# Side-chain substitutions in an antibody Fv designed against TreT

The target, TreT, had the sequence: MKNTVKEMANGNTKLERLLVLAIEEAVMTELTEYDALDKYNHLEQQLLNNETLTQAERKPSNIDYSTYEGATLAQDKAEHFTNVILNHMNKEQFEQMIMDIETLEFNAEQMLF

The starting antibody Fv had the sequence: VH: QVQLQESGPGLVKPSQTLSLTCSFSGFPDLDSLRAFGWIRQPSGKGLEWLAYIRLSGFTVYNPSLKSRLTISKDTSKNQVSLKITSVTAADTAVYFCARDELLVFEYWGQGTLVTVSS VL: DIQMTQSTSSLSASVGDRVTITCRASQRINNKLAWYQQKPGKAVKLLIYYADMLQSGVPSRFSGSGSGTDYTLTISSLQQEDFATYFCQQYYVIPYTFGQGTKLEIK

Predicted starting complex, target first:
């Protein structure tokens, strides 16, 4: 299955892996530091239903991400949402998401140099 | 070139507050910097992570030390600071600041020794 | 807290040798493991992240491997400049914790 990350990497398998890891770490950061679980649940619903992406008001998750159990849940969710993004997000949607995640764009540029 | 330089008091008496400053320069885009952290190393011992702070102001602390730690930033001076209250001999260590990227410490300062002694 | 154990505190080897340094986590850390090099008088240097990803600017003789709780740093052909202490670190859950270090001495 082709996806936007494979197109951005243009046959460079190290770059492809770095981009996937950067997406996952950006999602993980948003889940654990910005309590973004509701945001990503909404994004998943929109992607799976082929809807126009919109922002949603966030609901608190009540998860303590400083515990091993909370960190494990966050890691599992980050892996899941990364997979949803890679398999269901088109290039235009992905480019918009990247503009909203400055950290991801910066890390990808640093990894290329 | 990227540089991190720790500055500290050298010697602190027990029960006092230890104050450390990390000055940073040479980052190509300061608005894109994500986090700075503090790590310490007692003589002949392992490294201990203390805290990090993001440029947004979000802070994370080692839970075992959280009640005694305060990390702060002053982006106008390109500085990050750490305070440790109520110090004892157990706080004697070399203190490093480091930049956190992807939750790993990519750039480190050379460290500053702090000795807690009466 | 997740404890990181480097069972060997000191290791002697000759230039040209293949060297392995091991690190064990007390719980699974999902490859959120980094390796660092510390030399006297110099800043600590990141070598490996995500268990096996080589940091930019690090010589290709360094490699990382492992999964679950058991991780390894390998230097394929030891050079004179590789005399240093090596630390592993988990960044899966706070507090982020380090191994005790393995000092590599060149004969």

All structures and binding effects were evaluated by computation, and none was measured. Antibody residues carry HC (heavy chain) or LC (light chain) and are numbered sequentially along each chain. Residues without a prefix belong to TreT.

The modelled site was largely helical. Its acidic residues met complementary partners: Glu24 and Glu25 paired with LC Lys32, while Glu33 was surrounded by HC Tyr52, HC Arg54 and HC Phe58. CDR-L2 covered a basic and hydrophobic patch formed by Arg17, Leu18 and Leu21, and CDR-L1 and CDR-L3 lay against the stretch from Ser66 to Glu79.

## LC Lys32→Ser

As a result of LC Lys32→Ser, predicted affinity decreased. The CDR-L1 lysine had formed salt bridges with Glu24 and Glu25, which a short, neutral serine cannot reproduce. Their loss was the likely cause, although the mutant could not be placed reliably on the target.

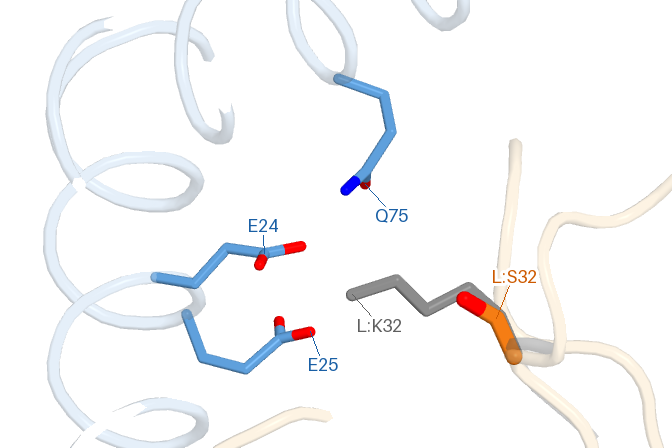
LC Lys32→Ser laid onto the parent pose, with the old side chain in gray, the new one in orange, and target Glu24, Glu25 and Gln75 in blue. Each close-up shows one of several predicted models, with close polar atoms joined by dashes; the text follows the consensus of the predictions, so the two can differ.

## HC Tyr52→Asn

The computed effect of HC Tyr52→Asn was to reduce target engagement. The CDR-H2 tyrosine had hydrogen-bonded to Glu33. Asparagine can also donate a hydrogen bond, but it lacks the reach and bulk of the ring, which may have mattered. The mutant's binding geometry remained uncertain.

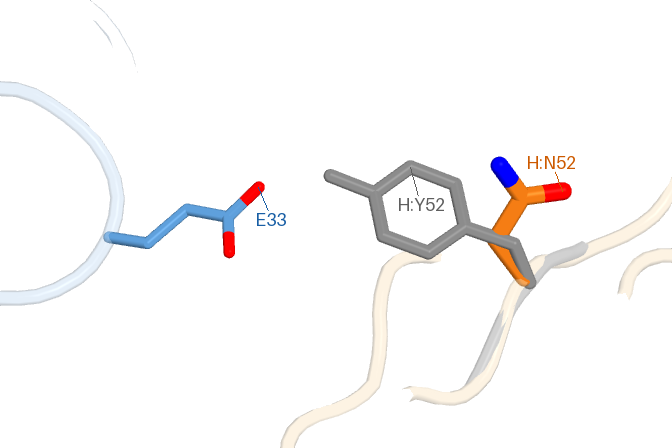
HC Tyr52→Asn laid onto the parent pose beside target Glu33.

## HC Arg54→Asn + LC Tyr50→Asp + LC Asp52→Thr

Predicted affinity was compromised in this triple mutant, and no dependable pose emerged. In the parent sequence, HC Arg54 had paired with Glu33, LC Tyr50 had rested on Leu21, and LC Asp52 had paired with Arg17. Removing two complementary charges and putting a carboxylate beside a leucine could each have been costly, but their effects were not separable.

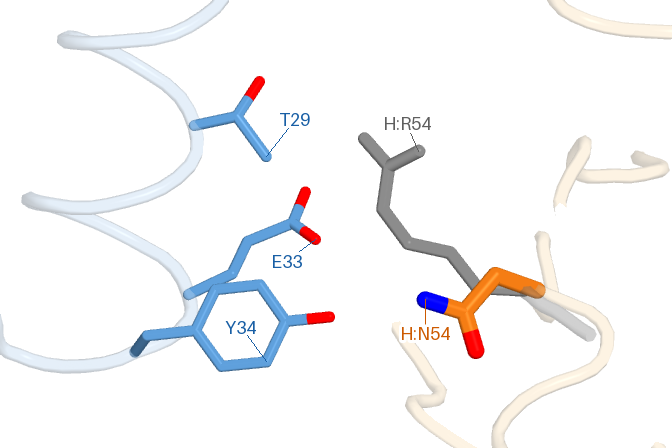
HC Arg54→Asn laid onto the parent pose near target Thr29, Glu33 and Tyr34.

## LC Met53→Glu

Relative to the parent sequence, LC Met53→Glu was predicted to bind worse. The CDR-L2 methionine had lain across Arg17, Leu18 and Leu21. Glutamate might in principle pair with the arginine, but burying its charge against two leucines probably outweighed that benefit. The mutant's contacts could not be assigned with confidence.

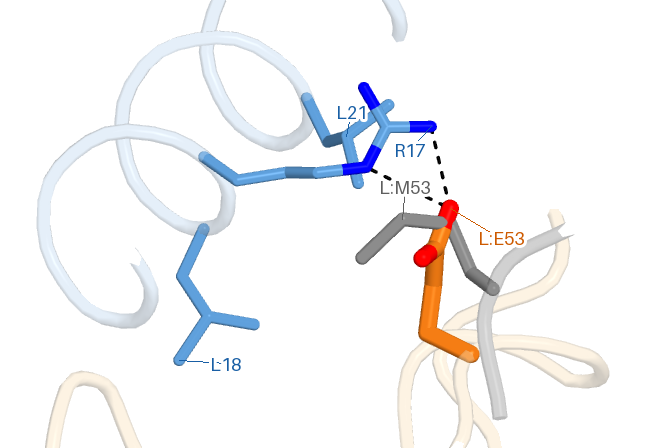
LC Met53→Glu with target Arg17, Leu18 and Leu21.

## HC Glu106→Ala

In the HC Glu106→Ala mutant, the modelled interaction was greatly strengthened. Neither side chain at this CDR-H3 position held a steady target contact, so local contacts did not explain the gain. The Fv shifted, adding a hydrogen bond from LC Gln27 to Tyr68 and a salt bridge from LC Arg28 to Asp76. Shedding a negative charge may have eased the approach to an acidic target. This mutant became the parent sequence.

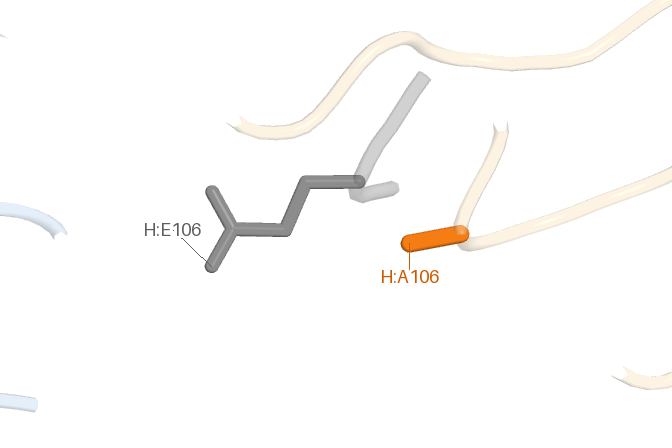
HC Glu106→Ala, with no target residue close enough to be drawn.

## HC Phe58→Gly

With HC Phe58→Gly, predicted affinity fell sharply. The CDR-H2 ring had packed against Glu33, whereas glycine made no lasting contact, and the salt bridge between LC Arg28 and Asp76 also disappeared. Lost packing surface and a more flexible backbone were both plausible causes.

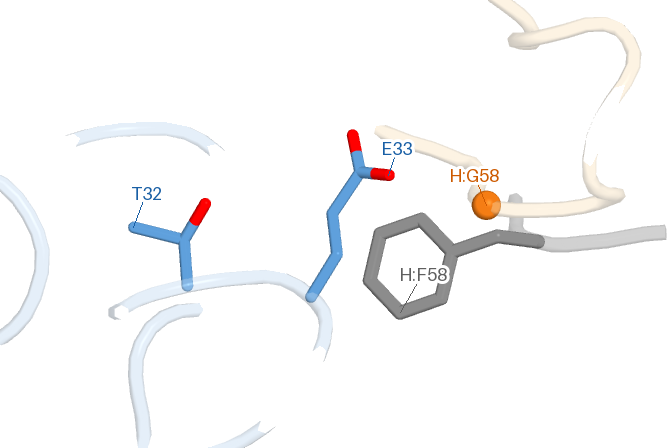
HC Phe58→Gly with target Thr32 and Glu33.

## HC Leu103→Arg + LC Tyr92→Phe

Together, HC Leu103→Arg + LC Tyr92→Phe improved computed target engagement. In CDR-H3, the leucine had only grazed Glu25, while the arginine packed against it, formed a salt bridge with it and hydrogen-bonded to Thr29. In CDR-L3, the tyrosine had contacted Gln75 and hydrogen-bonded to Glu79, while the phenylalanine settled against Tyr68, Ala71, Thr72 and Gln75.

The pose shifted as well. HC Tyr52 and the LC Arg28 backbone gained hydrogen bonds to Glu33 and Tyr68, respectively, while LC Gln27 lost its hydrogen bond and LC Arg28 its salt bridge. Charge pairing and ring packing may both have contributed, and both substitutions were carried forward.

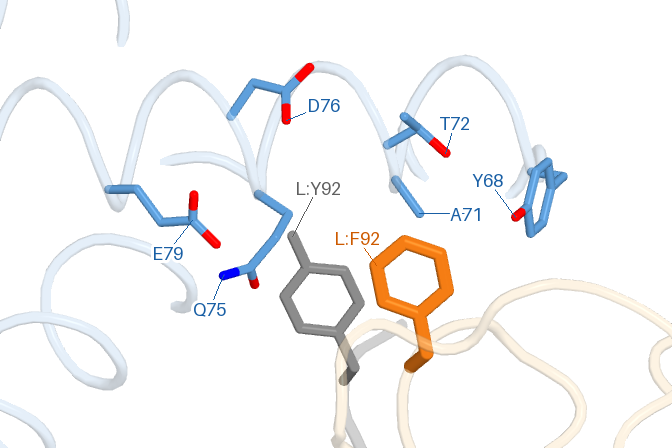
LC Tyr92→Phe among target Tyr68, Ala71, Thr72, Gln75, Asp76 and Glu79.

## HC Arg54→Tyr + LC Tyr50→Phe

Expected affinity was severely compromised by HC Arg54→Tyr + LC Tyr50→Phe. HC Tyr54 still touched Thr29 and Glu33 but could not form the salt bridge, while LC Phe50 retained the contact with Leu21. The pose moved, bringing HC Ser32 and HC Ser56 into new contacts with Tyr34. The missing charge was the more obvious suspect, though neither substitution was tested alone.

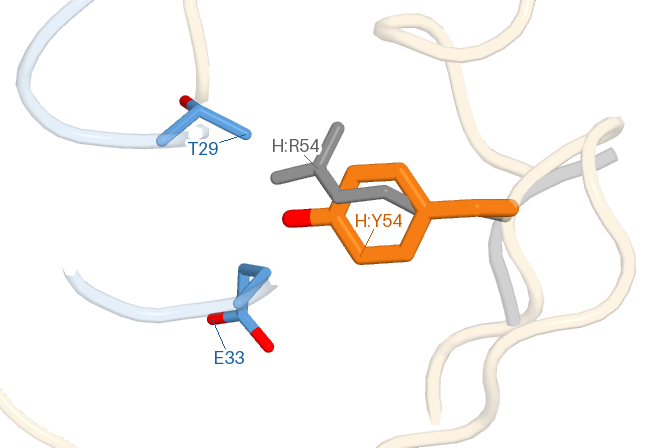
HC Arg54→Tyr with target Thr29 and Glu33.

## LC Asp52→Lys + LC Ile94→Leu

Compared with the parent sequence, this double mutant was predicted to bind far worse, and it had no well-defined pose. LC Asp52 had formed a salt bridge with Arg17, so lysine would be expected to turn attraction into repulsion. LC Ile94 had rested on Ser66, and its altered branching may have added to the penalty.

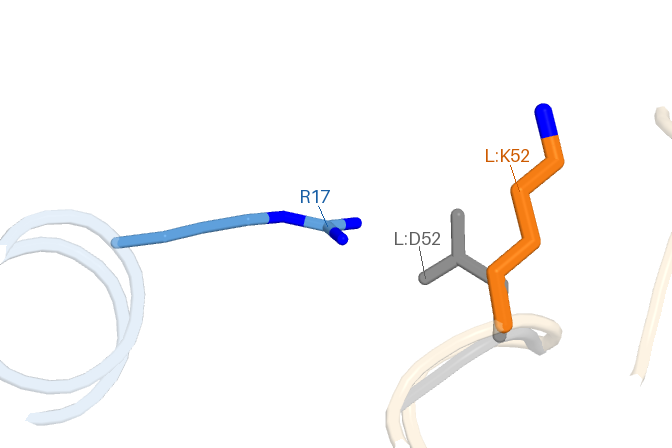
LC Asp52→Lys laid onto the parent pose beside target Arg17.

## HC Arg54→Lys

In the HC Arg54→Lys mutant, the modelled interaction was weakened. Lysine kept both the packing and the salt bridge at Glu33 but lost the contact with Thr29, while HC Leu102 gained one with Glu25. Charge alone therefore seemed insufficient here: the broad, flat guanidinium group probably fitted the surface better than an ammonium group.

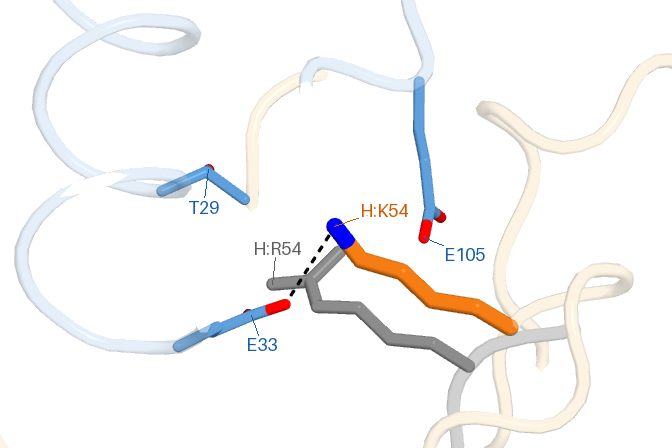
HC Arg54→Lys with target Thr29, Glu33 and Glu105.

## HC Leu33→Tyr + HC Ser56→Leu + LC Ile94→Leu

As a result of these three substitutions, predicted affinity dropped steeply. HC Leu33 had packed against Leu104, whereas the tyrosine hydrogen-bonded to Glu30 and contacted Ile101 and Thr103. HC Leu56 lost the serine's hydrogen bond to Tyr34, and LC Leu94 scarcely reached Ser66. Some new packing appeared elsewhere, but HC Asp31 also came close to Glu102. That repulsion and the loosened contacts could all have contributed.

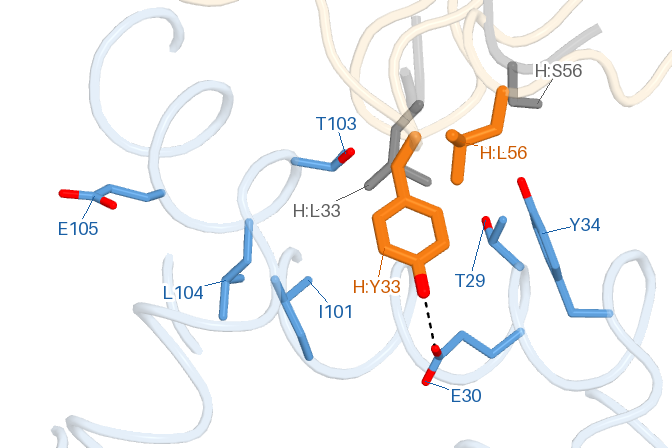
HC Leu33→Tyr + HC Ser56→Leu with target residues including Glu30, Tyr34, Ile101, Thr103 and Leu104.

## HC Asp29→Asn

HC Asp29→Asn left computed target engagement comparable to that of the parent sequence. The CDR-H1 aspartate had no persistent contact, and the asparagine merely brushed Thr103. This peripheral charge appeared to matter little by itself, and the substitution was not retained.

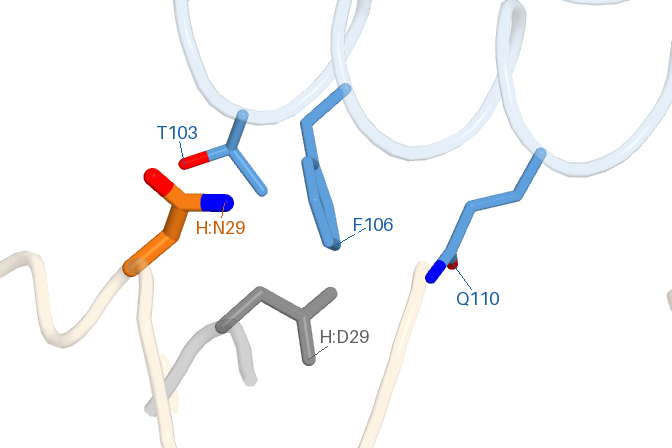
HC Asp29→Asn near target Thr103, Phe106 and Gln110.

## LC Gln27→Val + LC Val93→Trp

Predicted affinity was compromised by LC Gln27→Val + LC Val93→Trp. LC Val27 maintained the packing against Tyr68. LC Trp93 also kept Tyr68, but exchanged Ala71 for Ser66 and Thr67 and hydrogen-bonded to the Ser66 backbone. Meanwhile, LC Ile2 lost Tyr68 and LC Ile94 lost Ser66, suggesting that the large indole made its contacts at its neighbors' expense.

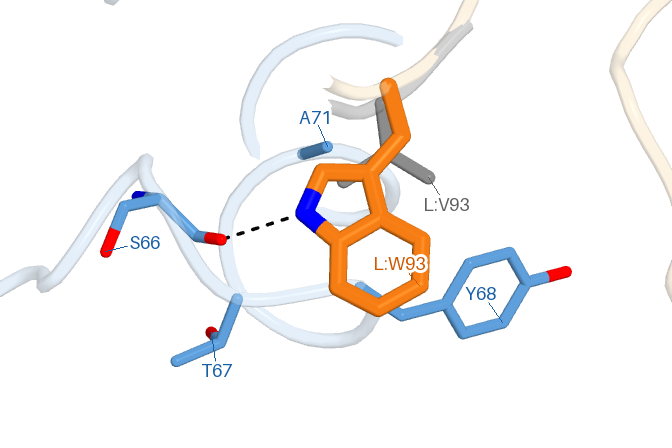
LC Val93→Trp with target Ser66, Thr67, Tyr68 and Ala71.

## HC Ser56→Asp + LC Arg28→Tyr

Relative to the parent sequence, this pair was expected to bind far worse. Both positions kept their hydrogen bonds, HC Asp56 to Tyr34 and the LC Tyr28 backbone to Tyr68. However, HC Arg54 gave up its packing against Glu33 and engaged Tyr34. Each substitution also made the Fv more negative, which may have been unfavorable against this acidic surface.

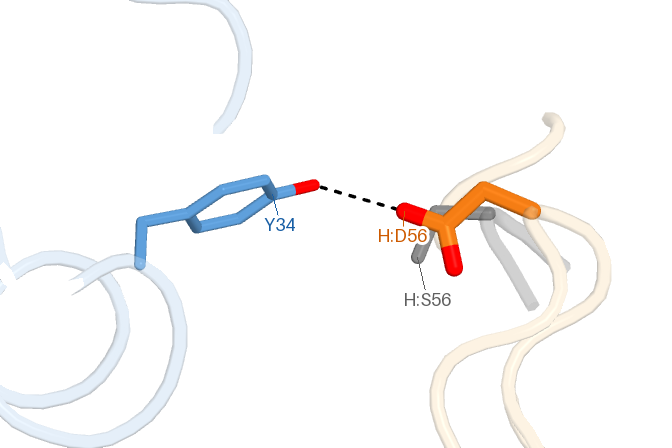
HC Ser56→Asp beside target Tyr34.

## HC Leu33→Lys + HC Arg54→Lys + LC Tyr49→Leu

In this triple mutant, the predicted interaction was weakened. HC Lys33 only skimmed Met99 and Thr103, where leucine had packed against Leu104, and HC Lys54 again kept Glu33 but lost Thr29. The framework residue LC Tyr49 had covered Leu18 and Leu21, whereas its replacement just grazed Met111. HC Arg103 also lost its packing against Glu25 and its hydrogen bond to Thr29, so the penalty probably had several sources.

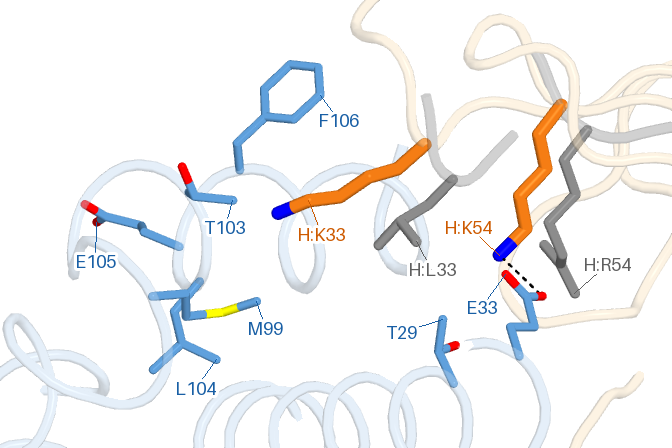
HC Leu33→Lys + HC Arg54→Lys with target residues including Thr29, Glu33, Met99, Thr103 and Leu104.

## HC Asp29→Ser + HC Asp31→Leu + HC Arg34→Thr

As a result of these three CDR-H1 substitutions, predicted affinity increased. Their own contacts were too slight to explain it: HC Ser29 brushed Phe106, HC Leu31 brushed Thr103 as well as the aspartate's neighbor Asn107, and HC Thr34 lost the arginine's marginal contact with Gln110.

The clearer gains lay in CDR-H3, where HC Arg99 hydrogen-bonded to Gln110, HC Leu102 packed against Glu25, and HC Arg103 hydrogen-bonded to Thr32. A less charged CDR-H1 may have let the adjacent loop seat more closely. All three substitutions entered the parent sequence.

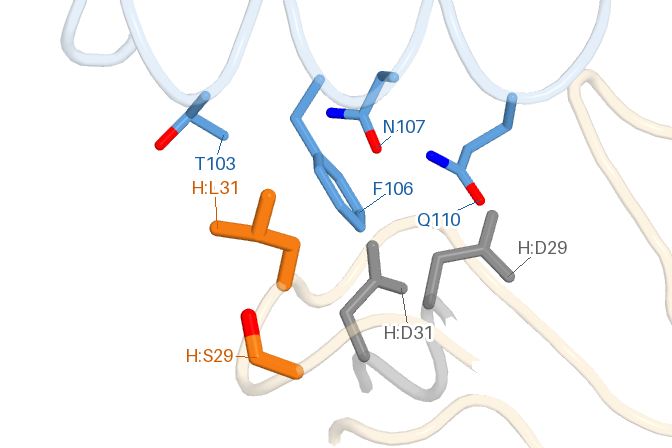
HC Asp29→Ser + HC Asp31→Leu near target Thr103, Phe106, Asn107 and Gln110.

## HC Tyr52→Phe

HC Tyr52→Phe had little effect on computed target engagement. Without the hydroxyl, the hydrogen bond to Glu33 gave way to a glancing contact, but HC Arg103 gained a salt bridge to Glu33 and HC Ser56 a hydrogen bond to Tyr34. Given the poorer result with asparagine in an earlier background, the ring may have mattered more than its hydroxyl. The parent sequence was kept.

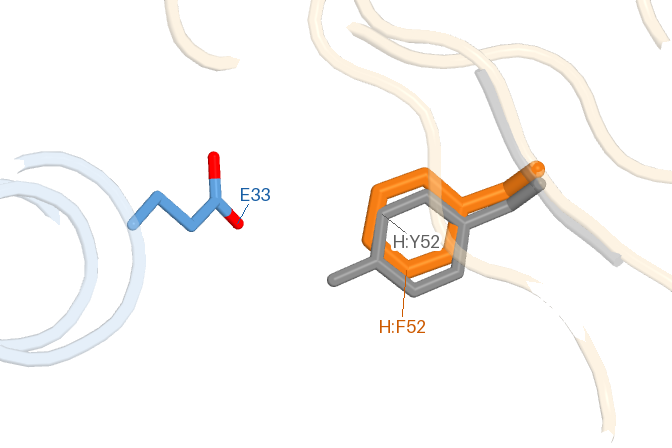
HC Tyr52→Phe beside target Glu33.

## The resulting Fv and the preferences of TreT

The best design combined HC Asp29→Ser + HC Asp31→Leu + HC Arg34→Thr + HC Leu103→Arg + HC Glu106→Ala + LC Tyr92→Phe. It had a confidently modelled interface and was predicted to bind far better than the starting Fv.

Its sequence was: VH: QVQLQESGPGLVKPSQTLSLTCSFSGFPSLLSLTAFGWIRQPSGKGLEWLAYIRLSGFTVYNPSLKSRLTISKDTSKNQVSLKITSVTAADTAVYFCARDELRVFAYWGQGTLVTVSS VL: DIQMTQSTSSLSASVGDRVTITCRASQRINNKLAWYQQKPGKAVKLLIYYADMLQSGVPSRFSGSGSGTDYTLTISSLQQEDFATYFCQQYFVIPYTFGQGTKLEIK

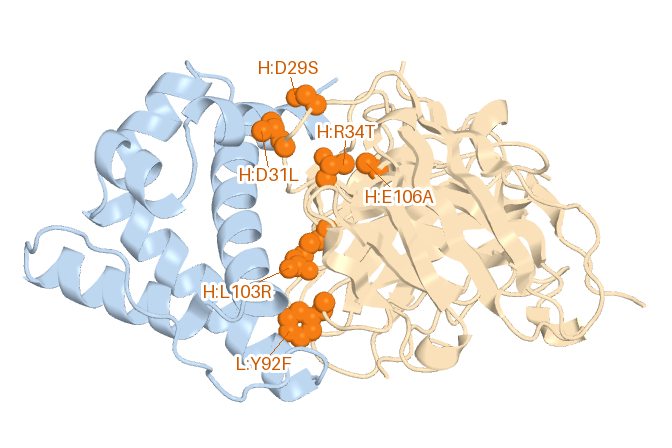
The whole final complex, with TreT in pale blue, the Fv in pale orange, and side chains that differ from the start as orange spheres.

The predictions favored long, basic side chains facing the acidic helix: LC Lys32 at Glu24, HC Arg103 at Glu25, and HC Arg54 between Glu25 and Glu33, where lysine was an inferior substitute. Aromatic rings at HC 52 and HC 58 completed the setting for Glu33. At Arg17 the charge preference appeared to reverse, favoring LC Asp52.

Hydrophobic packing supported these ion pairs. LC Tyr49, LC Tyr50 and LC Met53 covered the patch around Leu18 and Leu21, while LC Phe92, a compact LC Val93 and LC Ile94 fitted the surface from Ser66 to Gln75. A small, neutral residue was favored over glutamate at HC 106, which in the final complex lay against Met111.

The computed results argued against stripping the CDR-H2 rings, placing charge on the leucine patch and, less directly, crowding CDR-L3 or adding acidic residues to the heavy-chain loops. Where substitutions were examined only in groups, the predictions supported the combination more firmly than any single member.